# Fitting an antibody to a DUF2007 protein

The surface this antibody Fv covers runs from a pair of neighboring features, the target's first strand and its C-terminal helix, across to a loop and a short helical turn. The target is a DUF2007 domain-containing protein from Bacteroidota.

Target sequence: MESHYTRIYTGSMVIVQFLTLKLEEIGITPVIKEQNESGLDPKIYGGHLLQEIHVHNDELDKAVPVIQKTLAEMEA

Starting design: VH: QVQLQQWGAGLLKPSETLSLTCGVYGEEYIESLWSWVRQPPGKRLEWIGEINDSGSTNYHPSLKSRVTISLDMSKNQFSLNLTSVTAADTAVYFCARIRIAFILAMDPWGQGTLVTVSS VL: DIQMTQSPSFVSASVGDRVTITCRASQGISDYLAWYQQKPGKAPKLVIYAAKIRFSGVPSRFSGSGSGTEFTLTISSLQPEDFATYYCQHSYSLYSFGQGTKLEIK

This is the structural model for those sequences.
Amino acid sequence: MESHYTRIYTGSMVIVQFLTLKLEEIGITPVIKEQNESGLDPKIYGGHLLQEIHVHNDELDKAVPVIQKTLAEMEA
Amino acid sequence: QVQLQQWGAGLLKPSETLSLTCGVYGEEYIESLWSWVRQPPGKRLEWIGEINDSGSTNYHPSLKSRVTISLDMSKNQFSLNLTSVTAADTAVYFCARIRIAFILAMDPWGQGTLVTVSS
Amino acid sequence: DIQMTQSPSFVSASVGDRVTITCRASQGISDYLAWYQQKPGKAPKLVIYAAKIRFSGVPSRFSGSGSGTEFTLTISSLQPEDFATYYCQHSYSLYSFGQGTKLEIK
């Protein structure tokens, strides 16, 4: 675990790219990591095709609402 | 917002098959799993199983021989069948969406259905 | 099989109090932990996911912490609407829930 970073999203590359743009609009440059089967069964979750968005812990309170609002709007 | 609504018969005799359906309302653009969870009266929640959009399933080992979860994409519904019920299967049954994005946390949940198996 | 043990099982507290609930996993589960609030007759509602991330719409008085085997849910200033039973849930290897902590408001 990165001691100063928190994973705030896991999902497809397309959604990760979109969320990254939203974070950059508020001045946050996230770290994007490939999820190499860690913790998830690839038969069900597609683990090696997923990406993770990580942000510094100091940015967490600002970043999380952007992620959650954006995801909620995509369900409208 | 995605919403879940569930239905099915709530009173069964021993040896019958429990059958519940959960309807998914709202547009979904992000991968999710569709699950069933039960709660016996006064006890903790127990995950039963899940199904993904491709039809792949995973079941709690103690229930695997009796449980089937199915997905009907044309109706945006998924279902639970639990065969050979006994009084031990009496519980409130919930459907719930499992979010990969939220590290497999569950949101939203259906309203719950009390299933009573007569003794 | 990963067992989740919550403590305490029961809390009686006053409005304005700080309440801390602990969840312990029988083996390491990284940050694969969620907290739920359940009121009588209702479905659970998601409060915290990934051990420490507050879900949308959850008041800021709720916070989560921990990783590995020990996790806490803290309510910094208890409100009357916080009366409920709270459950932790791991998602590290399948899913299981803690036995719950019932929180009553004096």

All structures and outcomes here are computed, and none is confirmed by experiment. Antibody residues carry H: or L: for the heavy or light chain and are numbered sequentially along each; unprefixed residues belong to the target. Each variant is made from and compared with the baseline, the best design so far.

## From Ile44 across to the C-terminal helix

Problem: Is glutamate in place of H:Leu33, with leucine in place of H:Ile100, a predicted gain in affinity?

Solution: No, predicted affinity is essentially unchanged. In CDR-H1, H:Glu33 lies against Ile44 and Tyr45 as the leucine does. In CDR-H3, H:Leu100 keeps Tyr45 and adds Thr10 and Leu50. H:Glu31 gains hydrogen bonds to Tyr9 and Ser12, while H:Ile30 leaves Leu71, so gains and losses may cancel. The baseline stays.

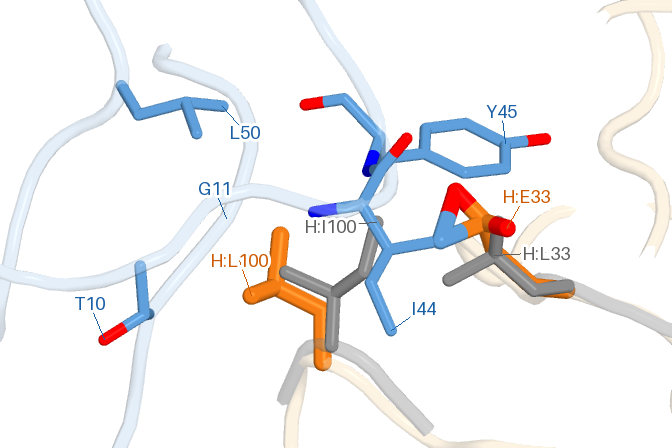
H:Glu33 and H:Leu100 near Ile44, Tyr45 and Thr10, with old side chains gray, new ones orange and target residues blue. Only one of the repeated predictions is pictured each time, with dashes for its possible hydrogen bonds; the text counts only contacts that most of the models share.

Problem: Is leucine in place of H:Asn58, with arginine in place of L:Asp31, likely to strengthen modelled binding?

Solution: No, it probably weakens it greatly. In the baseline, H:Asn58 of CDR-H2 rests on Ile44 and L:Asp31 of CDR-L1 forms a salt bridge with Arg7. The variant cannot be placed reliably. Repulsion between arginines is a plausible cause, though neither edit is isolated.

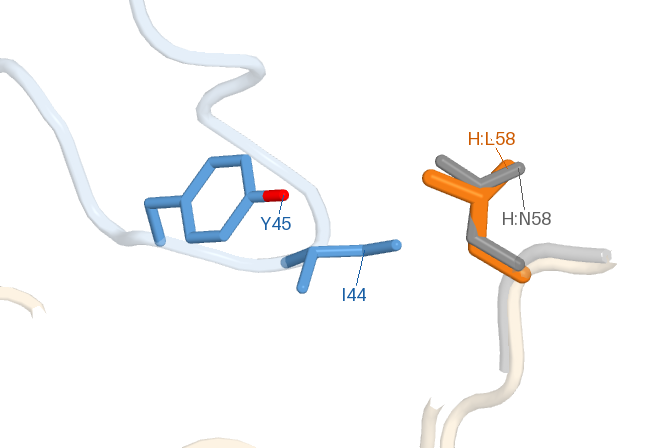
Leucine in place of H:Asn58 near Ile44 and Tyr45, overlaid on the baseline's pose.

Problem: Is the variant with tyrosine in place of H:Arg99 and tryptophan in place of L:Tyr32 a stronger predicted binder?

Solution: No, it is predicted to be weaker. CDR-H3 loses the salt bridge from H:Arg99 to Glu75. In CDR-L1, tryptophan still covers Gly39 and Leu40 but drops tyrosine's hydrogen bond to the Ser38 backbone. H:Ile30 also leaves Leu71. Either edit could be responsible.

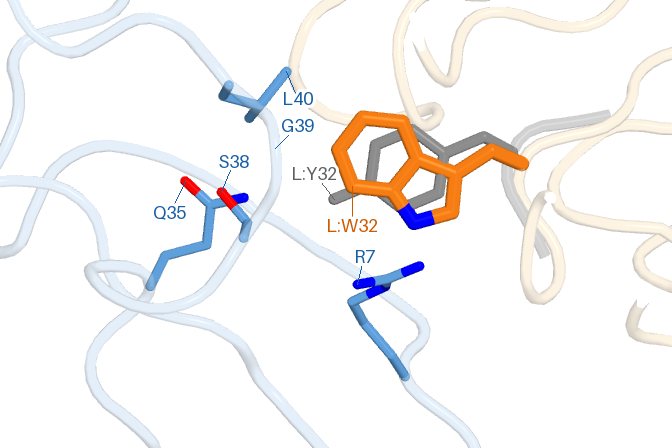
Tryptophan in place of L:Tyr32, with Ser38, Gly39 and Leu40.

Problem: What is the predicted binding consequence of proline in place of H:Phe102?

Solution: None. This CDR-H3 phenylalanine lies on Leu71, whereas proline meets Tyr9 in a shifted pose. H:Leu33 and H:Asn52 let go of Ile44, but new hydrogen bonds to Ser12 and Arg7 may compensate. The baseline stays.

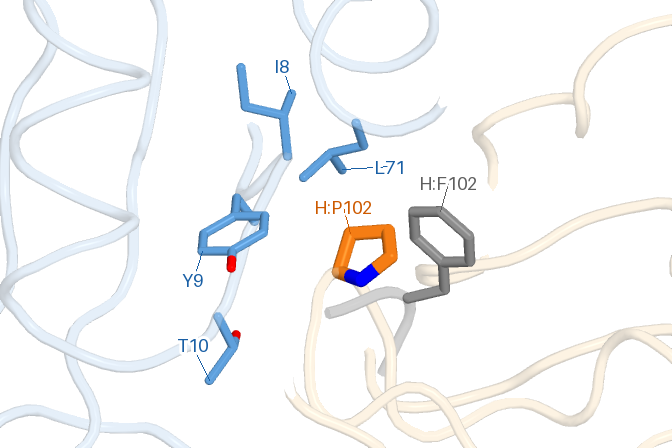
Proline in place of H:Phe102, with Tyr9 and Leu71.

## CDR-H1 and the light chain at the helix

Problem: True or false: with serine in place of H:Glu31 and lysine in place of L:Arg54, predicted binding stays about equal.

Solution: False; the variant is predicted to bind far worse, and its pose is uncertain. H:Glu31 of CDR-H1 only grazes Leu50. L:Arg54 of CDR-L2 bonds to Gln68 through its backbone, which lysine could also do. These contacts do not explain the drop.

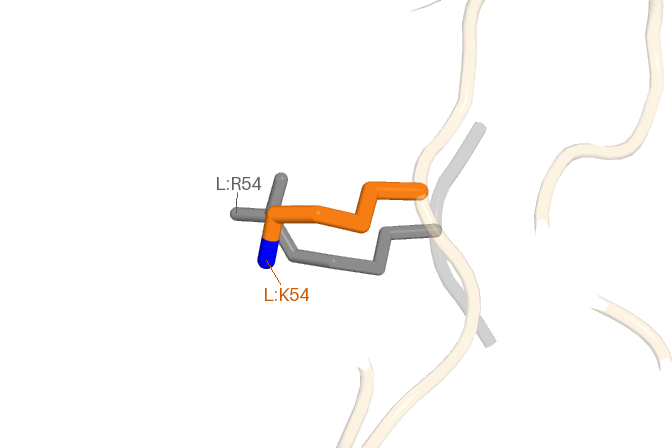
Lysine in place of L:Arg54, with no target residue near enough to draw.

Problem: Does threonine in place of H:Glu31 weaken predicted binding?

Solution: Yes, the prediction is weaker, again with no dependable pose. The slight contact with Leu50 offers little explanation. Glutamate here reaches Ser12 in some other variants, so its length or charge may supply something that small hydroxyl side chains lack.

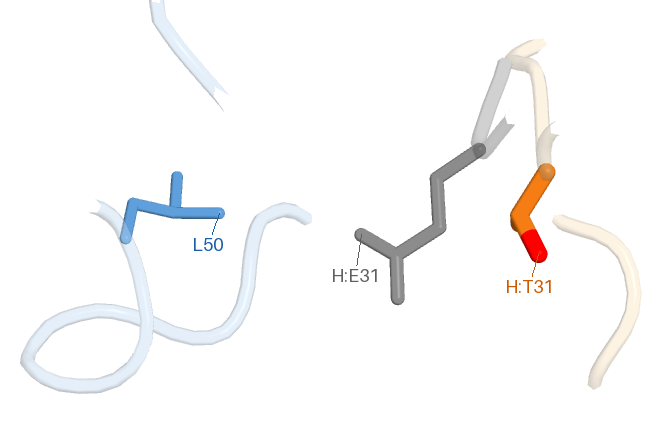
Threonine in place of H:Glu31, with Leu50.

Problem: Is phenylalanine in place of L:Tyr49 a predicted gain-of-affinity edit?

Solution: No, it reduces predicted affinity. This framework tyrosine hydrogen-bonds to Gln68 on the helix, and phenylalanine keeps the ring without the hydroxyl. That suggests the bond matters, although the variant's pose is too uncertain to confirm it.

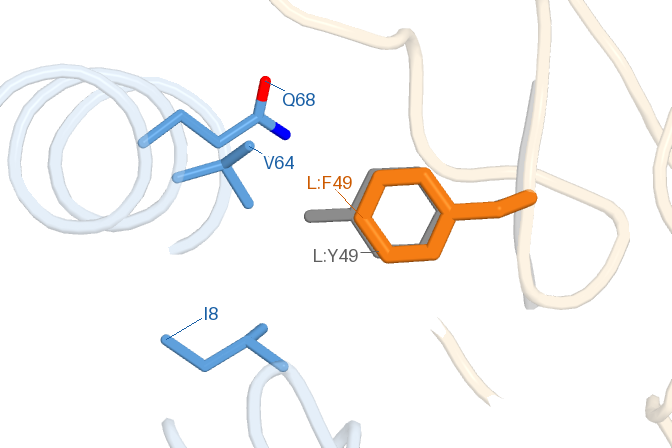
Phenylalanine in place of L:Tyr49, with Ile8, Val64 and Gln68.

Problem: Is tyrosine in place of H:Ile30 likely to strengthen modelled binding?

Solution: No, it is probably neutral. The CDR-H1 isoleucine sits against Leu71, while tyrosine finds no lasting partner. H:Glu27 settles against Ala76, perhaps offsetting the loss. The baseline stays.

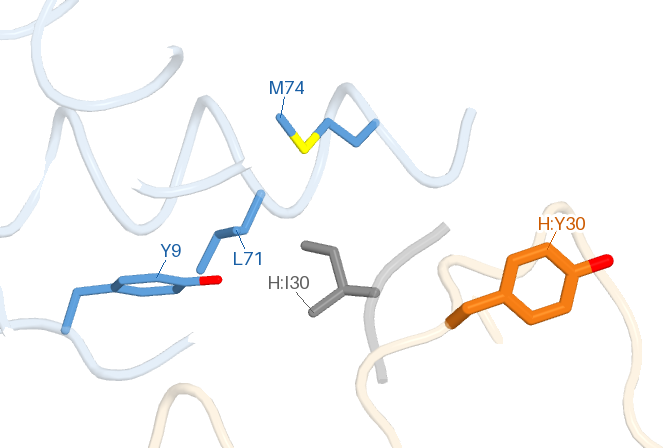
Tyrosine in place of H:Ile30, with Tyr9, Leu71 and Met74.

Problem: Is the variant with lysine in place of H:Glu27 and tyrosine in place of H:Glu28 a stronger predicted binder?

Solution: Yes, it is predicted to be stronger, and both CDR-H1 edits join the baseline. H:Lys27 only brushes Glu75 and Ala76, as before, but H:Tyr28 lies on Glu75 where glutamate has no consistent contact. H:Ile30 and the H:Tyr29 backbone now engage Glu75 too. Removing negative charges may let the loop approach this acidic helix end, though the edits' shares cannot be separated.

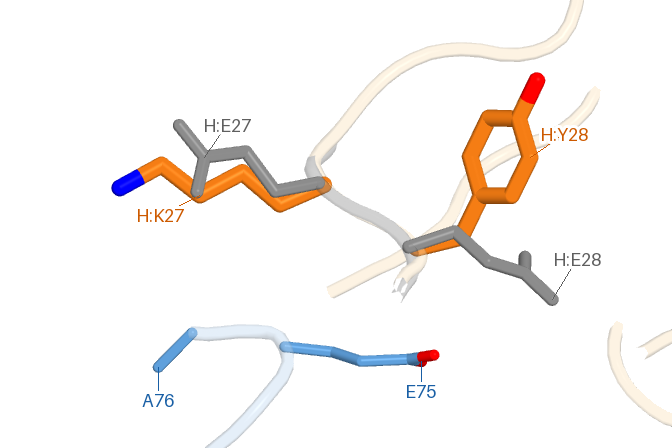
H:Lys27 and H:Tyr28 replacing glutamates beside Glu75 and Ala76.

## Around Arg7 and Tyr45

Problem: What is the predicted binding consequence of asparagine in place of L:Asp31?

Solution: Decline. Asparagine has aspartate's shape without its charge, and the salt bridge to Arg7 fades to a marginal contact. H:Glu50, H:Leu104 and L:Tyr95 also lose hold of Tyr45. The charge appears to be what counts here.

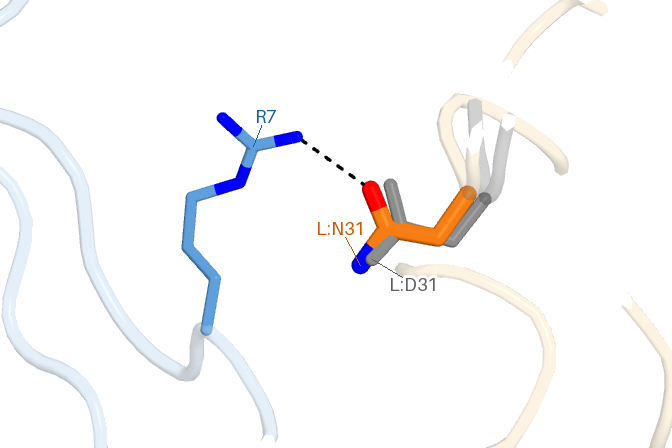
Asparagine in place of L:Asp31, with Arg7.

Problem: True or false: the variant with tryptophan in place of L:Asp31 and the baseline are predicted to bind about equally.

Solution: False; predicted binding is far worse. The large ring hardly meets Arg7 and the salt bridge is gone. Hydrogen bonds to Tyr45 disappear again, although H:Lys27 gains contact with Glu75. Bulk may compound the missing charge.

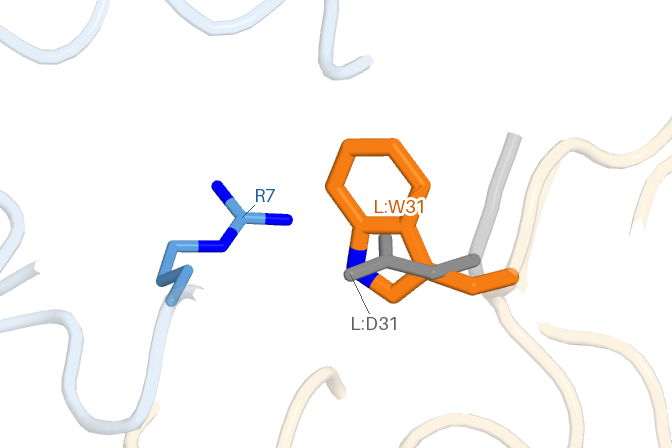
Tryptophan in place of L:Asp31, with Arg7.

Problem: Does isoleucine in place of H:Glu50 weaken predicted binding?

Solution: No, it strengthens predicted binding and joins the baseline. This CDR-H2 position trades a hydrogen bond to Tyr45 for nonpolar contact with Ile44. H:Leu33 and L:Tyr95 also release Tyr45, while L:Tyr92 gains a backbone-to-backbone bond with Gly39. Covering Ile44 with hydrocarbon is probably more favorable than holding a charge beside it.

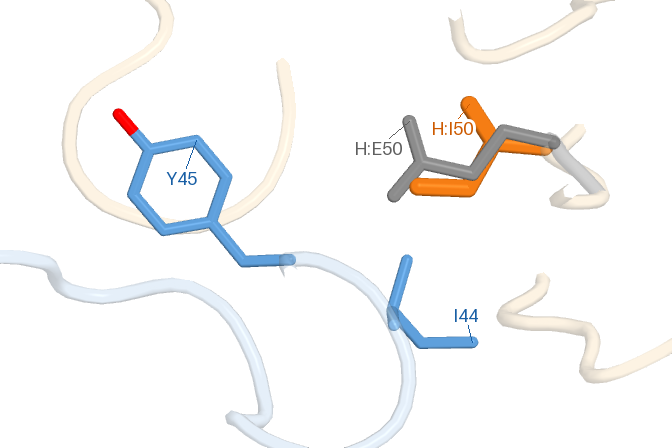
Isoleucine in place of H:Glu50, with Ile44 and Tyr45.

## Glu75, Lys43 and the groove by Val64

Problem: Is tyrosine in place of H:Arg99, on its own, a predicted gain-of-affinity edit?

Solution: No, it lowers predicted affinity. In this baseline, arginine only skims Glu75, as does tyrosine, and the variant adds contact between H:Glu31 and Ser12. The contacts do not account for the decline, but positive charge near Glu75 may help even without a salt bridge.

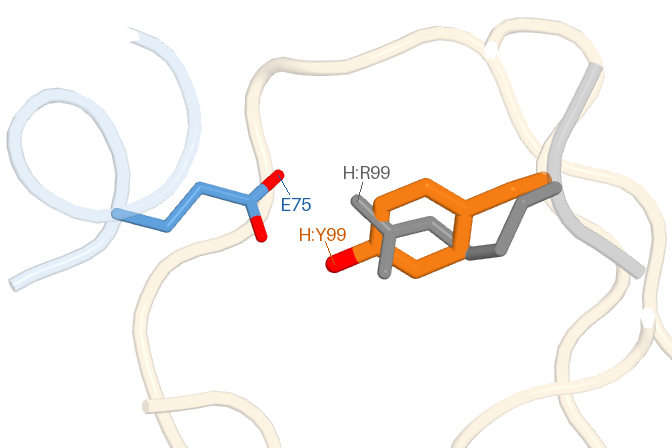
Tyrosine in place of H:Arg99, with Glu75.

Problem: Is valine in place of H:Tyr29, with arginine in place of H:Asn52, likely to strengthen modelled binding?

Solution: No, it probably weakens it. In CDR-H1, valine gives up tyrosine's contact with Met74 and its backbone bond to Glu75. In CDR-H2, arginine keeps asparagine's bond to the Lys43 backbone, adds one to Ile44's and lies along both residues. The L:Tyr92 bond to Gly39 is lost. The losses may outweigh the gains, but neither edit is tested alone.

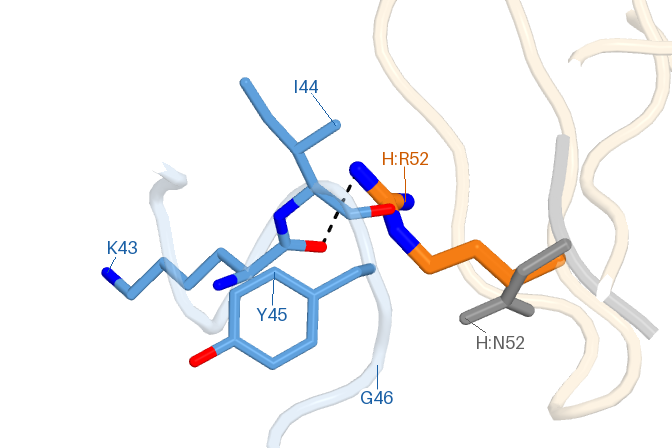
Arginine in place of H:Asn52, with Lys43, Ile44 and Tyr45.

Problem: Is the variant with lysine in place of H:Tyr28 and tyrosine in place of L:Ile53 a stronger predicted binder?

Solution: No, it is predicted to be much weaker. Lysine scarcely reaches Glu75 despite their opposite charges, and H:Tyr29 and H:Ile30 lose contacts with the helix. In CDR-L2, isoleucine fits against Ile8 and Val64; tyrosine keeps Val64 but exchanges Ile8 for Leu60 and a bond to the Arg7 backbone. A loosened CDR-H1, an oversized ring or both could be the cause.

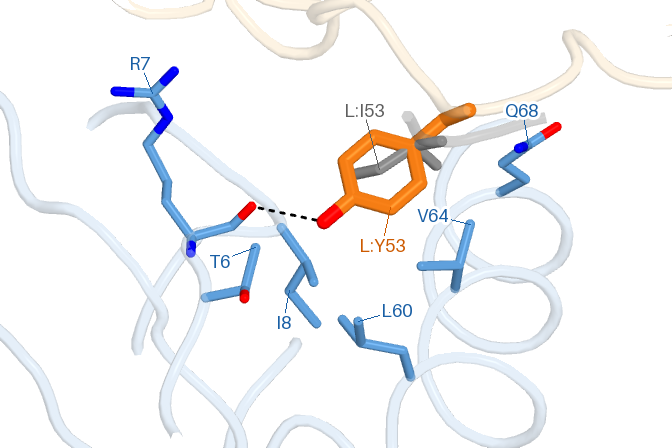
Tyrosine in place of L:Ile53, with Arg7, Ile8, Leu60 and Val64.

Problem: What is the predicted binding consequence of tyrosine in place of H:Ser56?

Solution: None. This CDR-H2 serine is just within reach of Lys43 and Ile44. Tyrosine rests on Lys43, but H:Ile100 leaves Tyr45, which may offset the gain. The baseline stays.

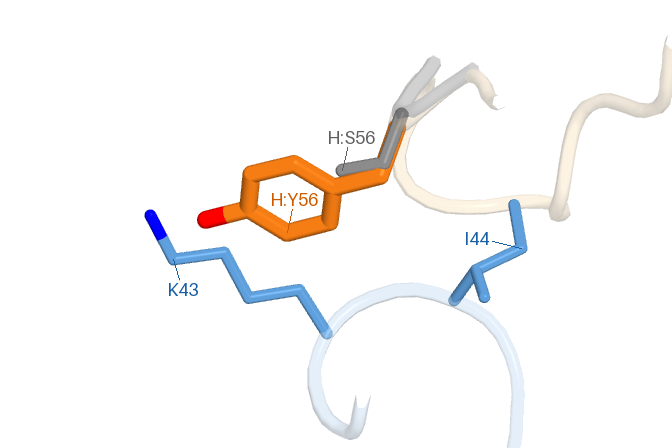
Tyrosine in place of H:Ser56, with Lys43 and Ile44.

## What the predictions favor

The best design carries H:Lys27, H:Tyr28 and H:Ile50. It is predicted to bind far better than the start, with a confidently modelled interface.

Final design: VH: QVQLQQWGAGLLKPSETLSLTCGVYGKYYIESLWSWVRQPPGKRLEWIGIINDSGSTNYHPSLKSRVTISLDMSKNQFSLNLTSVTAADTAVYFCARIRIAFILAMDPWGQGTLVTVSS VL: DIQMTQSPSFVSASVGDRVTITCRASQGISDYLAWYQQKPGKAPKLVIYAAKIRFSGVPSRFSGSGSGTEFTLTISSLQPEDFATYYCQHSYSLYSFGQGTKLEIK

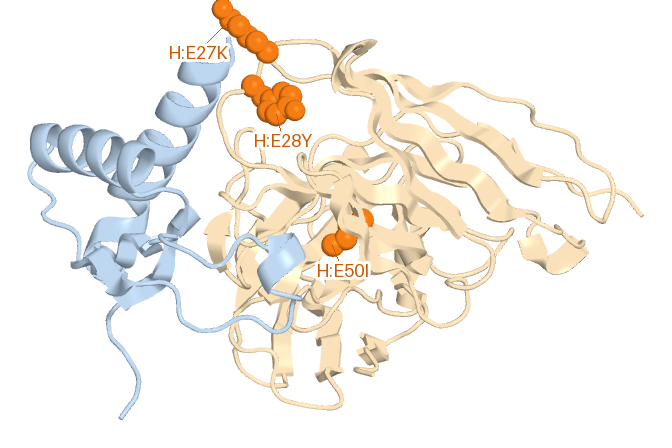
The final complex, with the target pale blue, the binder pale orange and changed side chains as orange spheres.

At the helix end, the predictions favor a CDR-H1 with fewer acids, lying along Leu71, Met74 and Glu75 through H:Tyr28, H:Tyr29 and H:Ile30. H:Arg97 forms a salt bridge with Glu75, and arginine is preferred to tyrosine at H:99. They also favor nonpolar cover for Ile44, best shown by H:Ile50, even at the cost of hydrogen bonds to Tyr45.

On the light chain, they favor a negative charge at L:31 facing Arg7 and the L:Tyr49 hydroxyl facing Gln68. Keeping the compact L:Ile53 against Ile8 and Val64 is a more tentative preference.

The models argue against neutralizing or enlarging L:Asp31 and against shortening H:Glu31, despite its sparse contacts. Extra aromatic bulk alone, as at H:30 or H:56, brings no predicted gain.